# Designing a nanobody against a glycogen-binding domain protein

The target is a Verrucomicrobiota protein containing an AMP-activated protein kinase glycogen-binding domain. Its binding site spans strands and loops, with a hydrophobic stretch of methionine, tryptophan and leucine, a nearby arginine, and a loop containing proline.

Target sequence, possibly one domain of the protein: MKWNRLRRKNMKTKGEKVYTSFELKAPSAEEVMVCGDFTEWESKARRLRRLKSGLWKATLKLPRGDHQYRFKVDGMWLNDPSCSGQIDNGLGGLNSIVTVE

Starting nanobody (VHH) sequence: QVQLQESGGGLVQAGGSLRLSCAKSGRDFIPYSMGWFRQAPGKEREFVAAINLLDGSTNYADSVKGRFTILRDKGMNTAYLQMNSLEPEDTAVYYCAATLGIGKFEEKVDFWGQGTQVTVSS

Predicted starting complex, target first:
């Protein structure tokens, strides 16, 4: 019996897309967008929908891996306050990082 | 690179008022919260006040409640600390601070200003 048991590892495929939620509590905001590598930044920015509680949400289907993004709240950039991963964006601010599993 | 710049410190007589300002660099970028700490000579840095920039909620140290008011501008680039009824015990270097994440303001400061001196003479 010579079957390679290591090939049985559960490996995630890079191309697989996974539903990913973006949420921000901003009860005073009039508009919340998410901008990231997956929206070509501002070009195809996604508008979040405001729930009754003042929570803003969108769900996007993203490839597995790391993605950089920011929120835009009434025209102002904000890092995701619920996200611990951040990287300097070279523009005087930071990008948030989400890992899609 | 986000930088915080304080202004408005100085010398004031007891019972007087001062207004501190903290301006954030990074143009269209806002932090999650902004606030103030202070450090008197020979003492540890202590929390003074904080404001959440998304919902406007505020929090104050007990020693300053009713005398100090934290405010934000409409553009969310500047925080203000209005300090009324100043006492000699308020003498300290006042530091602006900002946070990027959810959590207790005094435990999760991401950016500090350089500080501005406030001196209250008796």
């Amino acid at each position: 019996m010579k079957w390679n048991r290591l090939r049985r590892k559960n490996m995630k495929t890079k191309g697989e897309k996974v539903y990913t939620s973006f949420e921000l509590k901003a009860p005073s905001a009039e508009e919340v967008m998410v901008c990231g590598d997956f929206t070509e930044w501002e070009s195809k920015a996604r508008r979040l929908r405001r729930l009754k509680s003042g929570l803003w949400k969108a769900t996007l289907k993203l490839p597995r891996g790391d993605h950089q993004y920011r929120f835009k709240v009434d025209g102002m950039w904000l890092n995701d306050p619920s996200c611990s991963g951040q990287i300097d964006n070279g523009l005087g601010g930071l990008n948030s990082i989400v890992t899609v599993e | 690179q986000v930088q915080l710049q304080e202004s408005g410190g100085g010398l004031v007589q007891a019972g007087g008022s001062l207004r501190l300002s903290c301006a954030k660099s990074g143009r269209d970028f806002i932090p999650y919260s902004m606030g103030w700490f202070r450090q008197a000579p020979g003492k540890e840095r202590e929390f003074v006040a904080a404001i959440n920039l998304l919902d406007g909620s505020t929090n104050y140290a007990d020693s300053v409640k009713g005398r100090f008011t934290i405010l934000r501008d409409k553009g969310m680039n500047t925080a203000y600390l209005q300090m009324n009824s100043l006492e000699p015990e308020d003498t300290a270097v006042y530091y602006c601070a900002a946070t990027l994440g959810i959590g207790k303001f005094e435990e999760k400061v991401d950016f500090w200003g350089q500080g501005t001196q406030v001196t209250v003479s008796s």

Every structure and binding outcome here comes from computation, not experiment. Numbering is sequential along each chain and follows no antibody scheme.

At the start, all three binding loops of the nanobody take part. CDR1 lies along the target's Met76, Trp77 and Leu78, CDR2 meets its Leu24, Pro27 and Leu78, and CDR3 rests on its Pro81 and Ser82.

1. Is F29S/G101N/I102E deleterious to binding of the target? No, it is predicted to be advantageous, and the swaps carry forward. In CDR1, Ser29 still touches target Trp77, as phenylalanine did, and adds a hydrogen bond to target Arg70. Binder Asp28 trades a backbone bond with target Trp77 for a salt bridge to that arginine, while binder Arg27 reaches target Leu94. In CDR3, Asn101 hydrogen-bonds to the backbone of target Pro81 and Cys83, and Glu102 keeps isoleucine's contacts. The new polar links plausibly explain the gain, though no swap is tested alone.

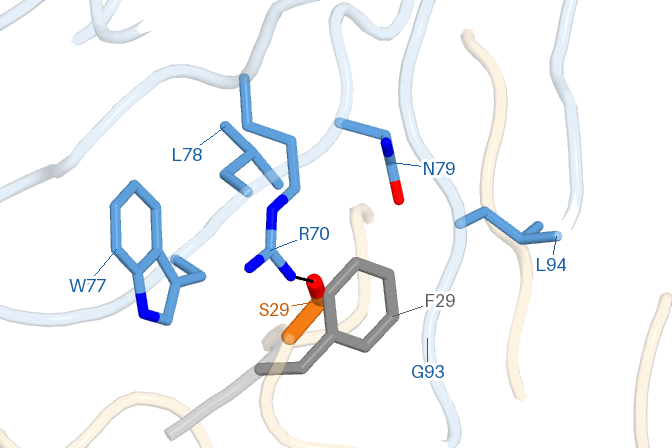
F29S near target Arg70, Trp77 and Asn79, with the old side chain gray, the new one orange and target residues blue. Each close-up shows one of several predicted models, with close polar atoms joined by dashes; the text follows the consensus of the predictions, so the two can differ.

2. With D28E/I30Y, is binding tightened or loosened? Greatly loosened, by the look of the prediction, so the swaps are dropped. Glu28 in CDR1 preserves the salt bridge with target Arg70. Binder Tyr30 keeps isoleucine's contact with target Met76 but loses target Leu78, and binder Arg27 leaves target Leu94. A flat ring may fit this hydrophobic stretch less well than a compact, branched side chain.

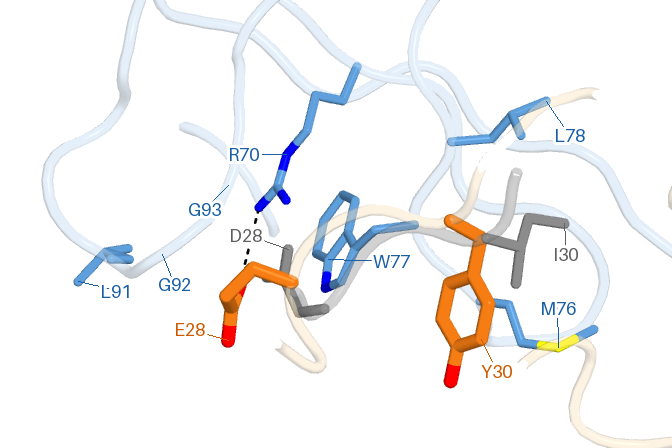
D28E/I30Y beside target Arg70, Met76, Trp77 and Leu78.

3. Could L54V/N101L boost affinity for the target? Yes, the prediction is stronger binding, and this becomes the best design so far. In CDR2, the shorter Val54 stays against target Leu78 and exchanges target Leu24 for Ala26. In CDR3, Leu101 gives up asparagine's hydrogen bonds and leans on target Pro81 and Ser84. Valine may fit more snugly, but either swap could be masking a cost of the other.

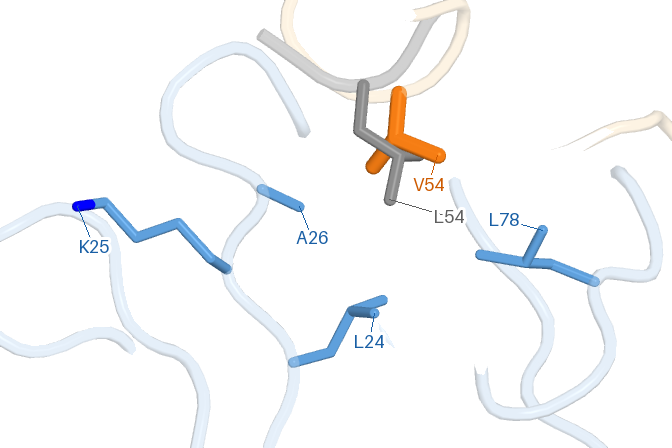
L54V among target Leu24, Lys25, Ala26 and Leu78.

4. Is S29R/I30L deleterious to binding? Yes, severely so in the prediction, and neither swap is kept. Arg29 in CDR1 retains serine's hydrogen bond to target Asn79 but not the one to target Arg70, and binder Asp28 loses its salt bridge. Extra bulk and positive charge probably sit poorly beside the target's arginine. Binder Leu30, although an isomer of isoleucine, no longer meets target Leu78.

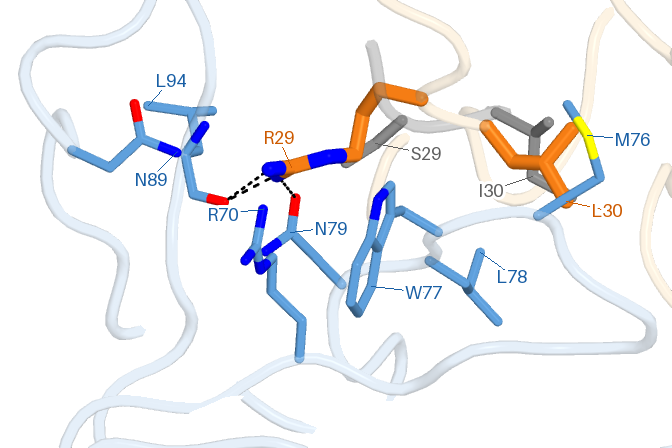
S29R/I30L with target Arg70, Met76, Leu78 and Asn79.

5. Does Y32I/V54I/L100F tighten or loosen binding? It loosens modelled binding considerably and is set aside. Ile32 in CDR1 keeps tyrosine's contact with target Pro81 and adds target Leu78, while Ile54 in CDR2 has the same partners as valine. In CDR3, Phe100 only grazes the target, much as leucine did, and Leu101 slips off target Pro81. These modest changes do not explain so large a loss.

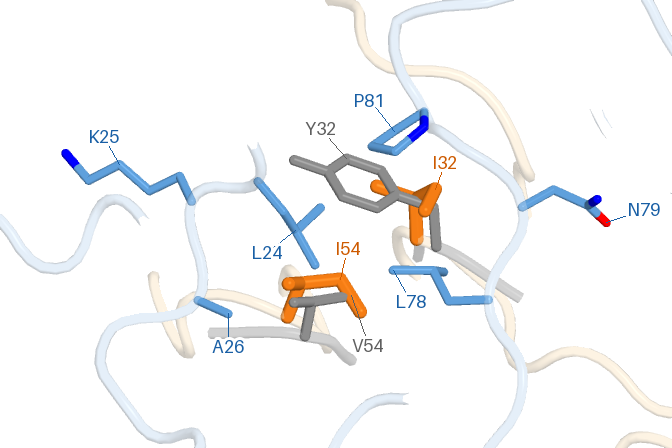
Y32I/V54I near target Ala26, Leu78 and Pro81.

6. Could S29I/P31L boost affinity? No, it is expected to reduce binding, and the best design so far stands. Lacking a hydroxyl, binder Ile29 cannot make serine's hydrogen bonds to target Arg70 and Asn79, and it rests on target Leu94 instead. The salt bridge from binder Asp28 also disappears. Binder Leu31 finds no lasting partner where proline brushed target Leu78, and removing that rigid ring may also alter the shape of CDR1.

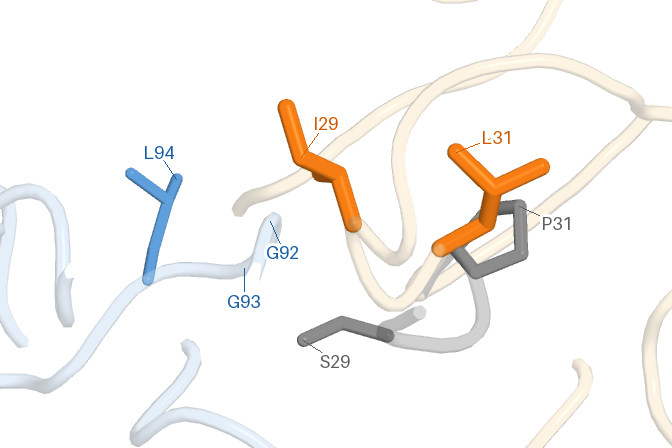
S29I/P31L near target Gly92, Gly93 and Leu94, with the old binder laid onto the new pose.

7. Does I30Q/V54Y/L100Y harm binding? Yes, the predicted harm is large, and the swaps are discarded. Binder Gln30 keeps the backbone bond to target Trp77 but loses target Met76, which a polar amide probably suits less well than isoleucine. Tyr54 in CDR2 gives up target Ala26, reaches target Leu24 and Pro81, and bonds to the backbone of target Asn79. Binder Tyr100 stays on the fringe. A side chain with more partners does not guarantee a better design.

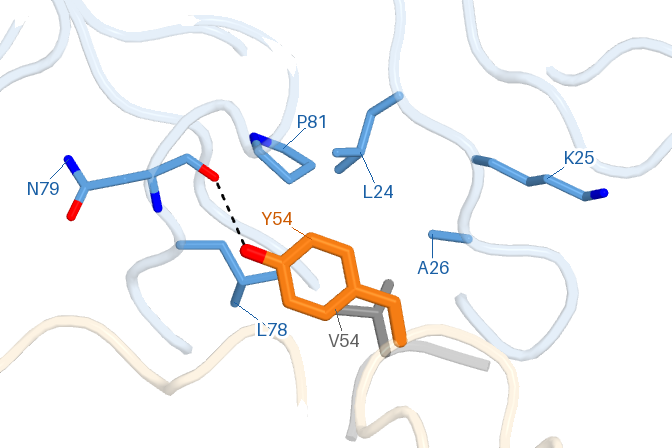
V54Y among target Leu24, Leu78, Asn79 and Pro81.

8. With R27K/L100H, is binding tightened or loosened? Seemingly neither, as computed, so the best design so far is unchanged. Lys27 in CDR1 loses arginine's contact with target Leu94, while His100 in CDR3 settles against target Asn79, where leucine hardly engaged the target. Binder Asp28 exchanges a hydrogen bond to the backbone of target Gly92 for one to that of Leu94. The gains and losses may simply cancel.

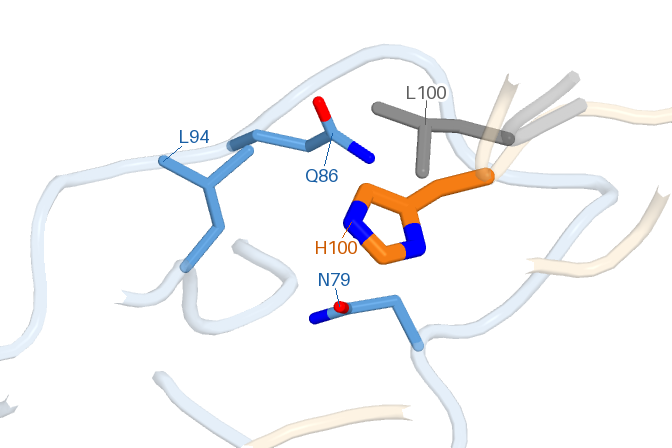
L100H beside target Asn79, Gln86 and Leu94.

9. Might R27Y/D28N/Y32I raise affinity? No, predicted binding falls sharply, and these CDR1 swaps are left behind. The variant cannot be placed reliably on the target, so its contacts are unknown. Beforehand, binder Arg27 and Tyr32 touch target Leu94 and Pro81 respectively, and binder Asp28 pairs with target Arg70. Neutral asparagine cannot form that salt bridge, which is one possible cause.

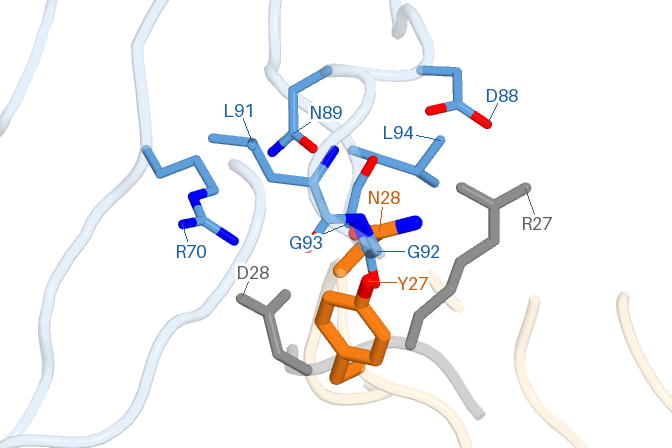
R27Y/D28N near target Arg70, Gly92 and Leu94, with the variant laid onto the earlier design's pose.

10. Is I30L/D55Y/E102D deleterious? Yes, it is computed to weaken binding greatly and is not retained. Binder Leu30 again misses target Leu78. In CDR3, the shorter Asp102 keeps glutamate's charge and its backbone bond to target Pro81, but loses target Ser82. Tyr55 in CDR2 adds target Lys25 to the existing contact with target Pro27. Side-chain shape and reach seem to matter even when the chemistry is conserved.

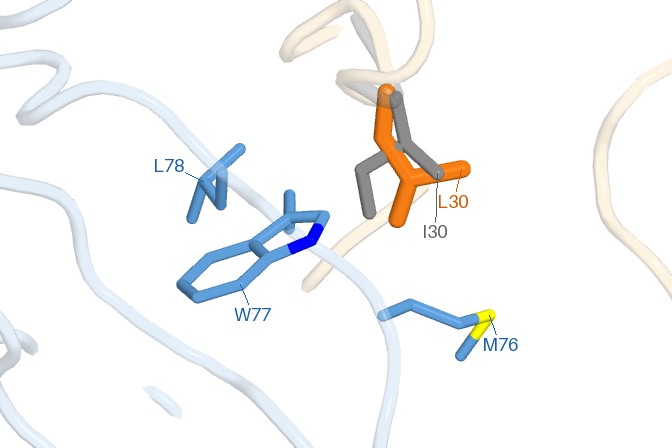
I30L against target Met76, Trp77 and Leu78.

11. With I30V/L101K/E102Y, is binding tighter or looser? Much looser, according to the prediction, so nothing carries forward. Binder Val30 keeps isoleucine's partners, and binder Tyr102 adds a hydrogen bond to the backbone of target Lys25. However, Lys101 in CDR3 only skims target Pro81 and Ser84, where leucine packed, and the binder's framework Met76 parts from the target's own Met76. A charge at position 101 may be poorly compensated on this uncharged patch.

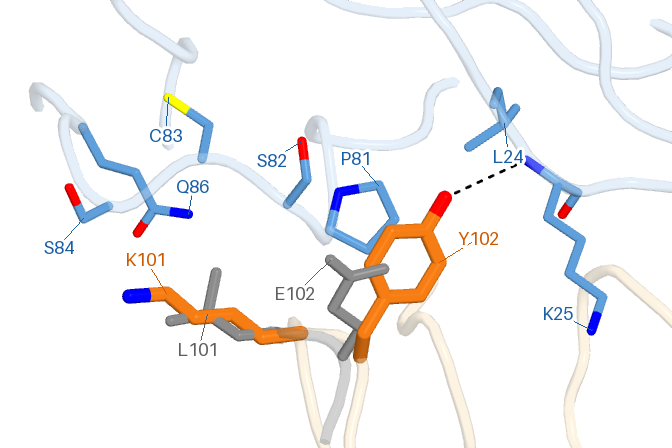
L101K/E102Y with target Lys25, Pro81, Ser82 and Ser84.

12. Could L101D/E102S strengthen binding? No, a steep drop is predicted, and both CDR3 swaps are rejected. Binder Asp101 loses leucine's packing and scarcely reaches target Pro81. Binder Ser102 gains a hydrogen bond to that proline's backbone but lets go of target Ser82. Both charges have now made little contact from position 101, though always alongside other swaps.

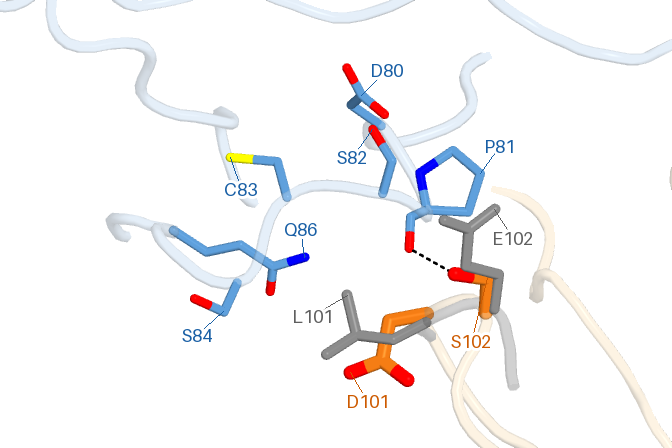
L101D/E102S along the target loop from Asp80 to Ser84.

13. Is V54Y/E102I detrimental to binding? Yes, strongly so as modelled, and the best design so far stays. Binder Tyr54 touches only target Leu78, losing valine's contact with target Ala26, while binder Ile102 keeps glutamate's partners. Over in CDR1, Arg27 and Asp28 lose their links to target Leu94, Arg70 and Gly92. The bulky ring may shift how the nanobody sits, although trial 7 includes it without those losses.

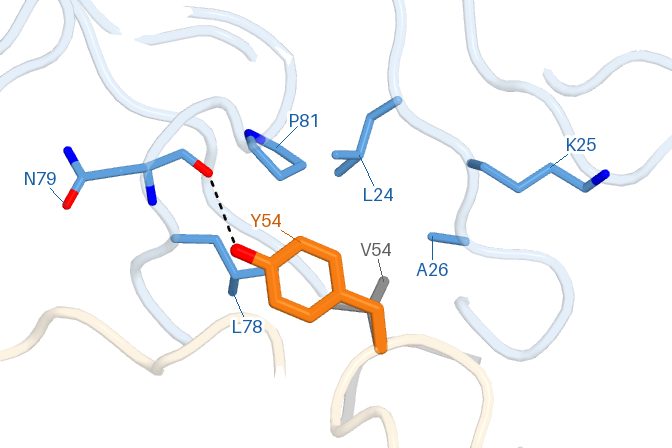
V54Y near target Ala26, Leu78 and Asn79.

14. Does D28Q/I30L/E102N tighten or loosen binding? It is predicted to loosen it drastically and goes no further. No trustworthy arrangement of the complex emerges, so there are no new contacts to read. The swaps remove the charge that pairs with target Arg70, reshape the side chain on target Met76 and Leu78, and shorten the one on target Ser82. Any of these could contribute.

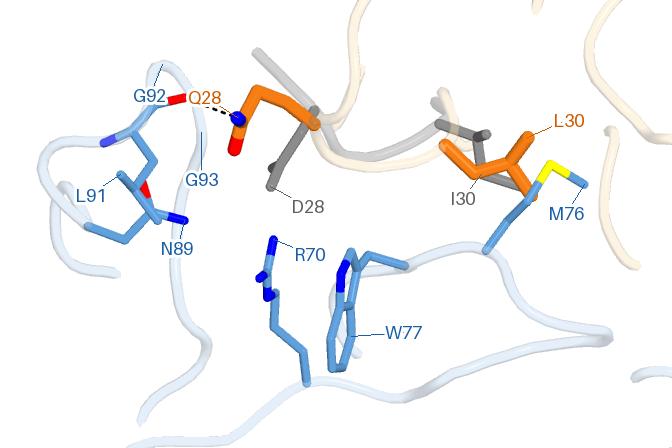
D28Q/I30L with target Arg70, Met76, Trp77 and Gly92.

15. Could S29M/L101W boost affinity? No, expected binding is far weaker, and the pair is dropped. Met29 in CDR1 still touches target Trp77 but lacks serine's hydrogen bonds, and binder Asp28 loses its salt bridge, as it does whenever Ser29 is replaced. Trp101 in CDR3 spreads over target Pro81, Cys83 and Gln86, where leucine met Pro81 and Ser84. That broader contact apparently cannot offset the disrupted polar network.

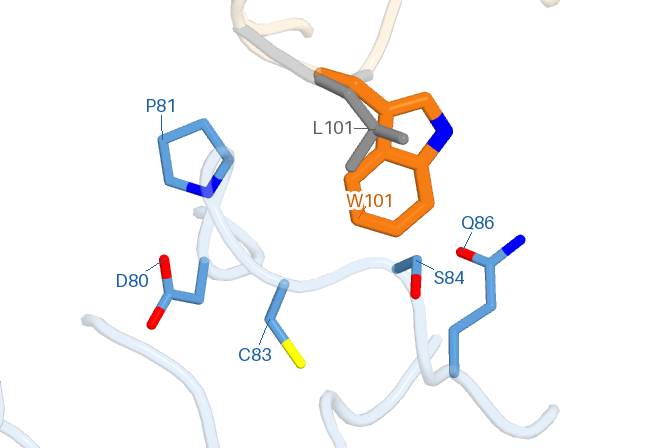
L101W beside target Pro81, Cys83 and Gln86.

16. Is G56L/L100F/L101N deleterious to binding? No, it is predicted to be advantageous, and all three swaps are kept. In CDR2, Leu56 rests on target Ser28, where glycine had no stable contact. In CDR3, Asn101 trades leucine's packing for renewed hydrogen bonds to the backbone of target Pro81 and Cys83, while Phe100 remains peripheral. Binder Ser29 loses its bond to target Arg70. Leu56 and Asn101 are plausible sources of the gain, but their effects cannot be separated.

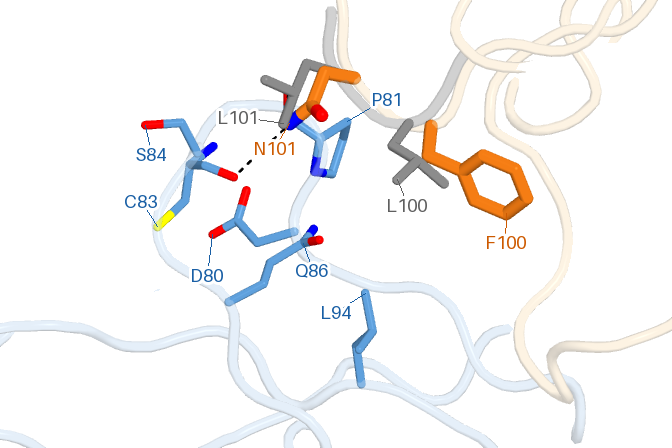
L100F/L101N near target Pro81, Cys83, Gln86 and Leu94.

The design from trial 16 is the best overall and is predicted to bind far better than the start, from which it differs by F29S/L54V/G56L/L100F/G101N/I102E.

Final sequence: QVQLQESGGGLVQAGGSLRLSCAKSGRDSIPYSMGWFRQAPGKEREFVAAINLVDLSTNYADSVKGRFTILRDKGMNTAYLQMNSLEPEDTAVYYCAATFNEGKFEEKVDFWGQGTQVTVSS

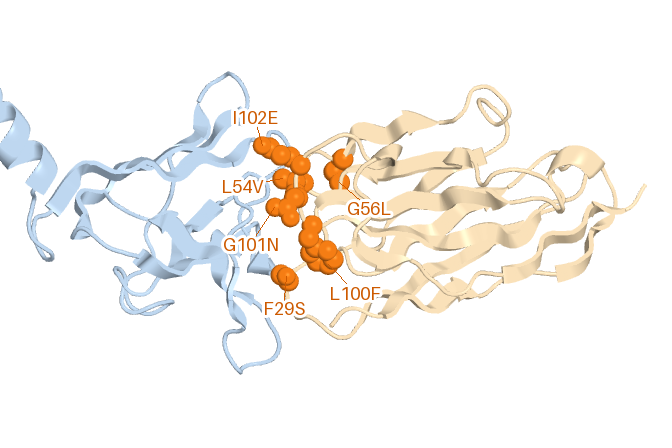
The whole final complex, with the target pale blue, the binder pale orange and side chains that differ from the start as orange spheres.

The predictions favor a CDR1 that combines polar links with a close hydrophobic fit. Binder Asp28 supplies a negative charge for target Arg70, and a small, polar Ser29 sits by target Trp77 and Asn79. Binder Ile30 spans target Met76 and Leu78 while its backbone bonds to target Trp77. On either side, binder Arg27 and Tyr32 cover target Leu94 and Pro81.

In CDR2, they favor a compact Val54 against target Ala26 and Leu78, with Asp55 and Leu56 on target Pro27 and Ser28. In CDR3, position 101 suits a medium-sized, uncharged side chain, such as asparagine bonding to the target's backbone. Binder Glu102 bonds to target Pro81 through its backbone and reaches target Ser82, while binder position 100 usually makes little contact.

The predictions disfavor designs that break the salt bridge to target Arg70, enlarge binder residue 29 or 54, replace binder Ile30 or Glu102, or put a charge at binder position 101. Because every trial combines swaps, these preferences are inferred from patterns across designs.